The target is the addiction module toxin RelE from Sphingomonadaceae.

Target sequence: MIDIQWSAPARLDLEAIDDRFSAIDLALADRIIDRIEQAGNFLCDHPSAGPKILSGAARKWRVRGAPYLLLYRVLPDRVEILRIRHDREDWDA

Starting nanobody binder, numbered sequentially along the chain: QVQLVESGGGLVQAGGSLRLSCAASGSVFNISVMGWYRQAPGKQREVVATSADFMGPNYADSVKGRFTISRDNDKNTVDLQMNNLKPEDTADYYCRAFEDGGGGRSLDYWGQGTQVTVSS

All structures and effects on binding here are computed predictions, not measurements.

## Candidate 1: V33Y, F54A, G104W

Predicted binding by the V33Y, F54A, G104W variant falls far below that of the parent sequence, the best design so far. In the parent, binder Phe54 lies against target Phe21, Leu28 and Ile32 and the loop of Gly65, Ala66 and Pro67. Binder Val33 also meets target Leu28, while binder Gly104 only grazes target Arg20.

The variant cannot be placed reliably on the target. Removing a ring from a hydrophobic patch is a plausible cause, but the two bulky additions could also contribute.

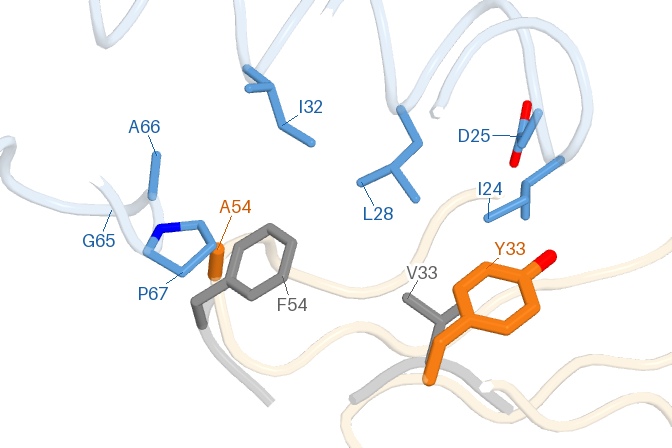
F54A and V33Y laid onto the parent's pose, with old side chains gray, new ones orange, and target residues including Leu28, Ile32 and Pro67 blue. In every panel, a dashed line is a polar contact in that particular model; the description keeps to bonds found in a majority of the models.

## Candidate 2: F54V

F54V is predicted to be strongly affinity-reducing. No dependable binding arrangement emerges. Valine is hydrophobic but probably too short to span the target's helical residues and neighboring loop as binder Phe54 does.

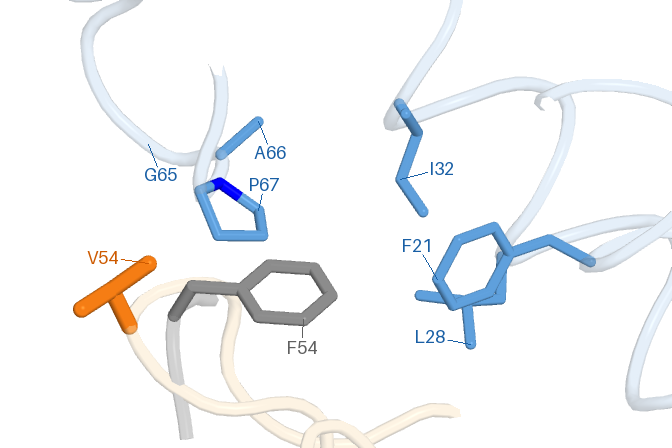
F54V beside target Phe21, Leu28, Ile32 and Pro67.

## Candidate 3: M55E

Put simply, M55E is expected to make this binder stick less tightly. Binder Met55 rests against target Leu28, Arg31 and Ile32, whereas glutamate forms salt bridges with target Arg31 and Arg35. Binder Val33 and Thr50 also lose their contacts with target Leu28 and Asp25, respectively. The new charge pairs apparently do not repay the lost packing and hydrogen bonding.

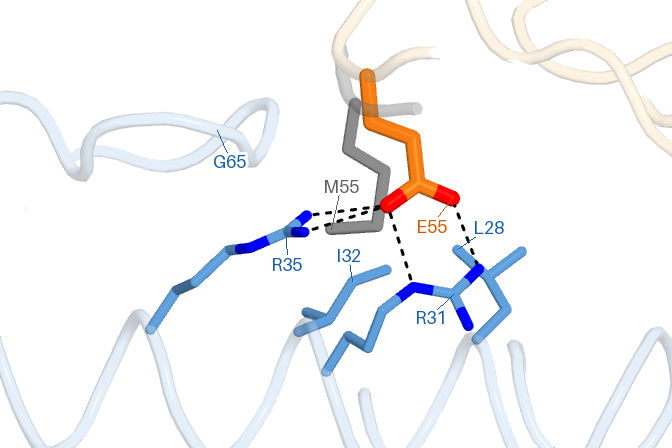
M55E with target Leu28, Arg31, Ile32 and Arg35.

## Candidate 4: S106A

Computed binding by the S106A variant resembles that of the parent sequence, which is retained. Serine and alanine both merely brush target Arg20, suggesting that the hydroxyl contributes little.

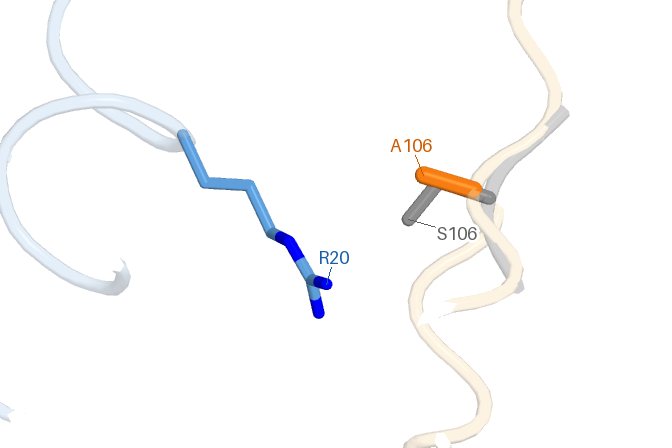
S106A beside target Arg20.

## Candidate 5: F54I

The prediction classes F54I as sharply affinity-reducing. The binder's position on the target becomes uncertain. Isoleucine is larger than valine, yet it too branches close to the backbone and lacks a flat face, so hydrophobicity alone seems insufficient to replace binder Phe54.

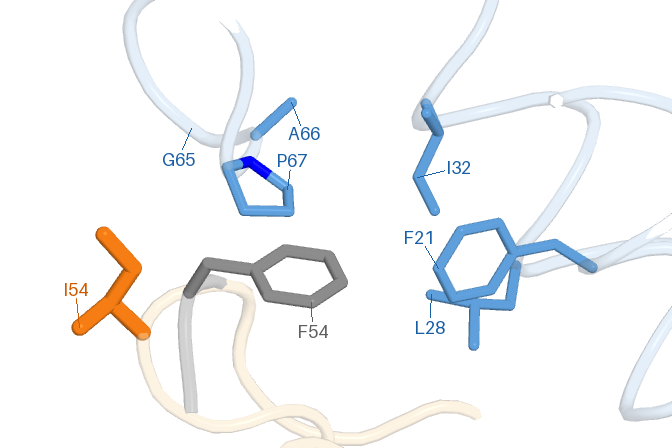
F54I laid onto the parent's pose, near target Phe21, Leu28, Ile32 and Pro67.

## Candidate 6: D100Q

D100Q loosens the binder's predicted hold. In the parent sequence, binder Asp100 forms a salt bridge with target Arg20 and leans on target His86. Neutral glutamine cannot keep that charge pair, which may explain the decline, although its own contacts cannot be assigned.

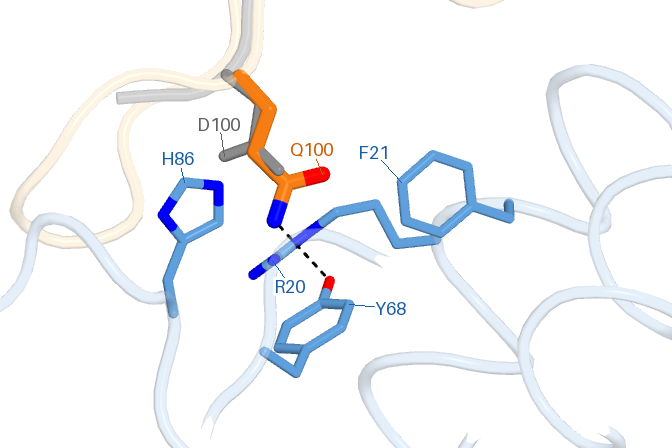
D100Q with target Arg20, Phe21, Tyr68 and His86.

## Candidate 7: A52Y

Modelled binding by the A52Y variant trails far behind that of the parent sequence. Binder Ala52 only just reaches target Leu28, and the variant yields no trustworthy complex. Light contact need not mean spare room: a tyrosine ring probably crowds this spot.

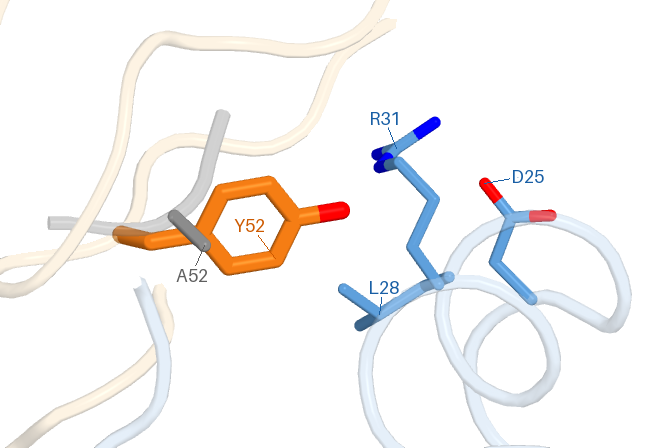
A52Y near target Asp25, Leu28 and Arg31.

## Candidate 8: V33I, F54W, M55L

Together, V33I, F54W and M55L are affinity-neutral in the prediction and are not kept. Binder Trp54 retains the phenylalanine's partners except target Leu28, and binder Ile33 shifts from Leu28 to target Phe21 and Ile24. Binder Leu55 leaves target Leu28 and Ile32 and lies against Arg31, Arg35 and Gly65. Its backbone hydrogen bonds to target Arg31, while binder Gly56 loses that bond.

Elsewhere, binder Glu99 gains a salt bridge with target Arg88. Another aromatic ring thus seems tolerable at binder position 54, though the accompanying edits could mask a cost.

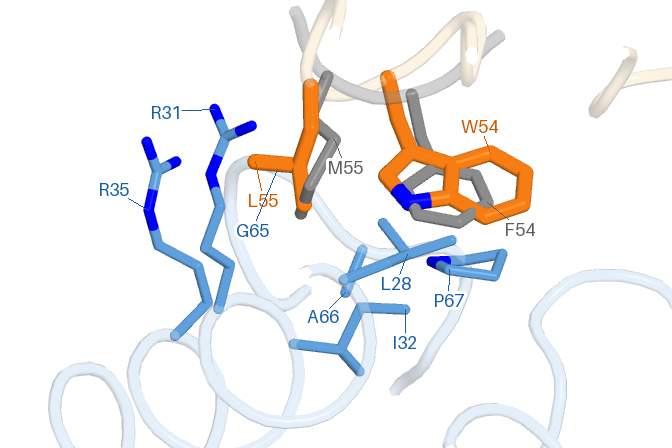
F54W and M55L with target Arg31, Ile32, Arg35 and Pro67.

## Candidate 9: M55W

M55W is expected to make the binder stick much less tightly. No reliable placement is found. Flexible methionine can settle among target Leu28, Arg31 and Ile32, where a broad, rigid tryptophan probably cannot fit.

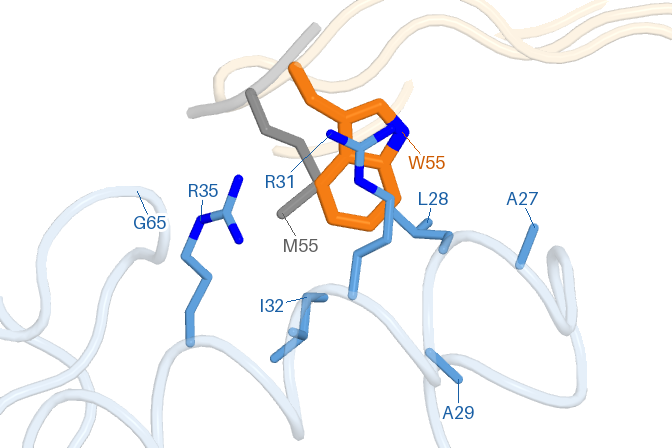
M55W among target Leu28, Arg31, Ile32 and Arg35.

## Candidate 10: N58T

Predicted binding by the N58T variant surpasses that of the parent sequence, and the edit is carried forward. Like asparagine, binder Thr58 sits against target Ala27 and Arg31, but its hydrogen bond goes to target Asp25 instead of Arg31.

Farther away, binder Glu99 gains a salt bridge with target Arg88, and binder Asp100 replaces Phe98 in packing against target Arg20. Binder Val33 and Phe54 lose their packing with target Leu28. The benefit may come from threonine's compact, branched shape or from this wider adjustment.

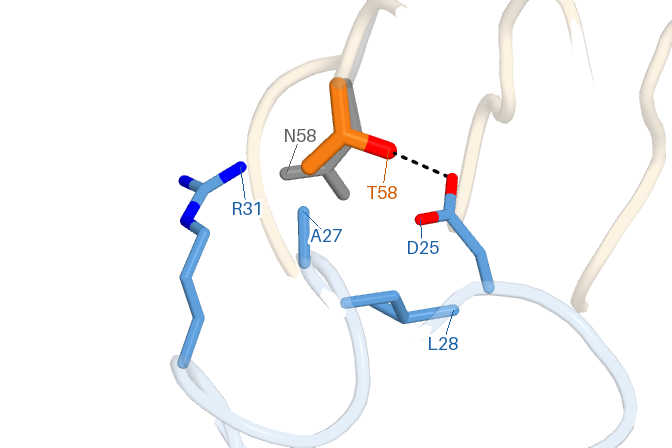
N58T with target Asp25, Ala27, Leu28 and Arg31.

## Candidate 11: F54E, P57L, T58I

The combination of F54E, P57L and T58I is computed to be strongly affinity-reducing. The new contacts cannot be read with confidence. In the parent, the backbone of binder Pro57 hydrogen bonds to target Arg31, and binder Thr58 to target Asp25. Either change could matter, but placing a carboxylate in the hydrophobic site of binder Phe54 is the likeliest problem, since burying a charge is costly.

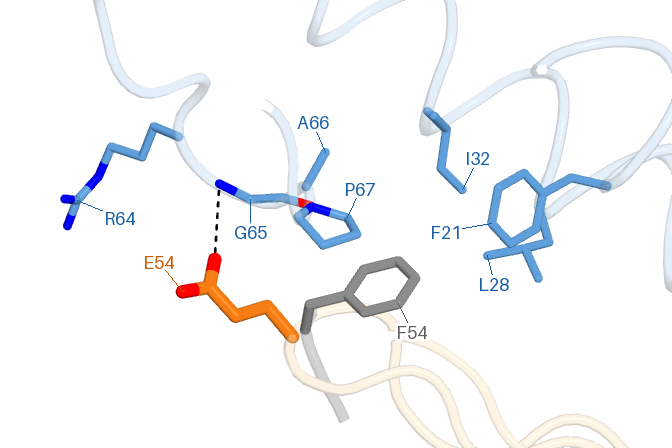
F54E near target Phe21, Ile32, Arg64 and Pro67.

## Candidate 12: A52P

With A52P, the binder is predicted to stick about as before, so the parent sequence stands. Proline rests more fully against target Leu28 than alanine does, and binder Val33 regains that partner. Binder Phe98 trades target Phe21 for Arg20, binder Phe54 loses target Gly65, and binder Glu99 loses its salt bridge. Gains and losses appear to cancel.

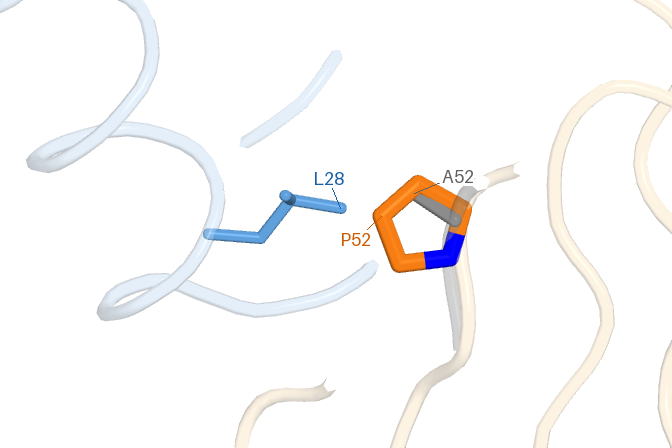
A52P beside target Leu28.

## Candidate 13: G101L

Computed binding by the G101L variant exceeds that of the parent sequence, so G101L joins N58T. Binder Gly101 has no consistent partner, and leucine only skims target His86 and Arg88. Binder Phe98 also recovers its packing against target Arg20. These modest changes do not clearly explain the gain; replacing flexible glycine may steady the CDR3 loop.

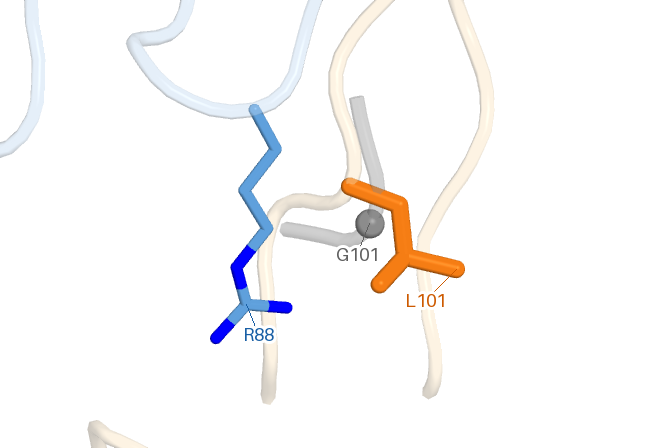
G101L beside target Arg88.

## Candidate 14: T50S, G56M, F98Y

As a group, T50S, G56M and F98Y are predicted to reduce affinity greatly. Binder Ser50 keeps the hydrogen bond to target Asp25, and binder Met56 keeps the backbone bond to target Arg31. Binder Tyr98 still meets target Phe21 and Ile24 but loses Arg20. Binder Arg96 and Asp100 lose packing with target Ile24 and Arg20, respectively. Looser CDR3 packing may be responsible, but no single edit can be blamed.

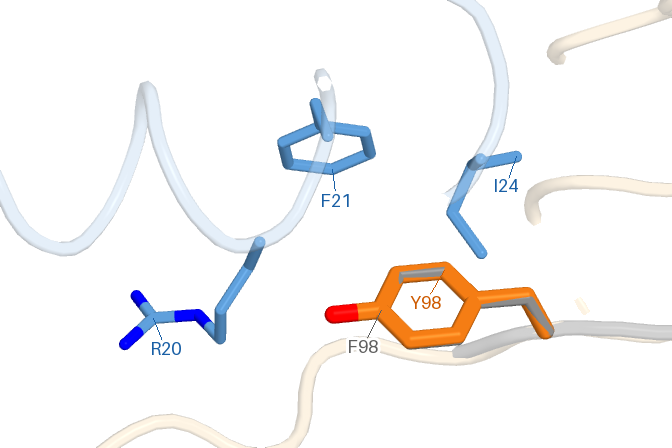
F98Y with target Arg20, Phe21 and Ile24.

## Candidate 15: A52P, T58I, L107Y

Put simply, A52P, T58I and L107Y are expected to make this binder stick more tightly, and all three are kept. Binder Ile58 gives up the hydrogen bond to target Asp25 but adds target Leu28 to its contacts with Ala27 and Arg31. Binder Pro52 and Phe54 also close around that leucine, while binder Tyr107, like Leu107 before it, makes no lasting contact.

Better burial of target Leu28 may outweigh the contacts lost between binder Met55, Pro57 and Glu99 and target Ile32, Arg31 and Arg88, respectively. A52P alone is neutral in an earlier parent, and the gain can be credited only to the combination.

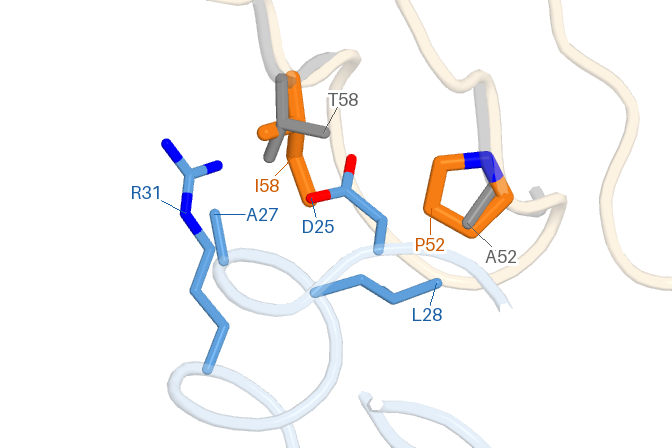
T58I and A52P with target Asp25, Ala27, Leu28 and Arg31.

## Candidate 16: N30Q, F54D, L101F

Modelled binding by the N30Q, F54D, L101F variant lags far behind that of the parent sequence. No convincing complex results. In the parent, binder Asn30 hydrogen bonds to target Arg88, which binder Leu101 grazes. Larger residues could disturb that area, and aspartate probably suits target Leu28, Ile32, Ala66 and Pro67 poorly compared with binder Phe54.

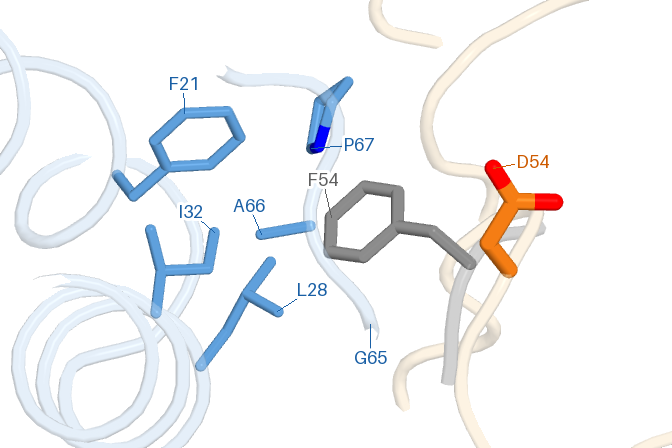
F54D near target Leu28, Ile32, Ala66 and Pro67.

## Candidate 17: D100L

D100L is classed as strongly affinity-reducing in the prediction. Binder Asp100 now hydrogen bonds to target His86, an interaction that leucine loses. Leucine keeps the His86 packing and the backbone bond to target Arg88, and adds packing against target Arg20 and Phe21. Target Phe21 meanwhile gains binder Phe54 and loses binder Phe98. Together with D100Q, this suggests that a short, acidic side chain matters more here than extra hydrophobic surface.

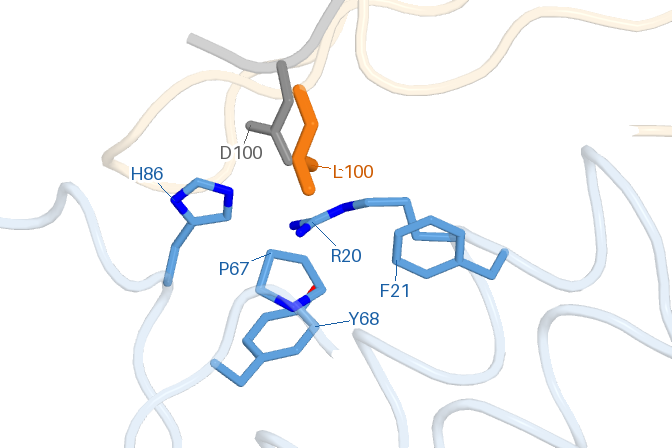
D100L with target Arg20, Phe21 and His86.

## What the predictions favor

The best design is candidate 15, carrying A52P, N58I, G101L and L107Y relative to the start. Its predicted binding is far better than the starting design's, with moderate confidence in the modelled interface.

Final sequence: QVQLVESGGGLVQAGGSLRLSCAASGSVFNISVMGWYRQAPGKQREVVATSPDFMGPIYADSVKGRFTISRDNDKNTVDLQMNNLKPEDTADYYCRAFEDLGGGRSYDYWGQGTQVTVSS

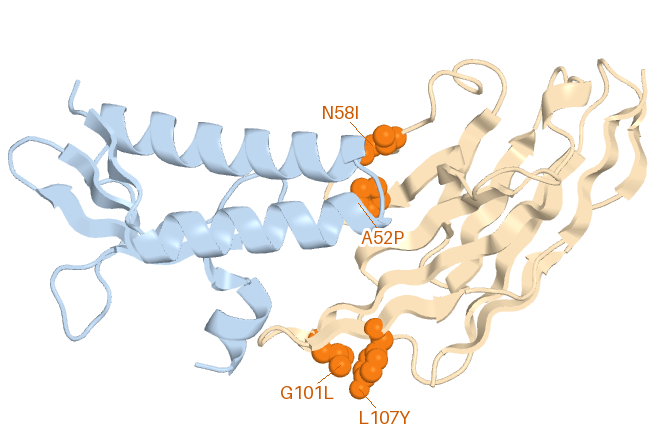
The whole final complex, with the target pale blue, the binder pale orange and side chains that differ from the start as orange spheres.

The predictions favor a hydrophobic cluster around target Leu28, anchored by an aromatic ring at binder position 54 that also reaches target Ile32, Ala66 and Pro67. Modestly sized nonpolar side chains complete it: binder Val33, Pro52, Met55 and Ile58. In CDR3, they favor Phe98 against target Arg20, Phe21 and Ile24, acidic Asp100 by target His86, and leucine over glycine at position 101. Hydrogen bonds surround this packing, including those from binder Asn30 to target Arg88, binder Tyr37 to the backbone of target Ile24, and binder Thr50 to target Asp25.

On the binder, the predictions argue against aliphatic and probably acidic residues at position 54, large rings at 52 or 55, glutamate at 55 despite its salt bridges, and loss of the carboxylate at 100.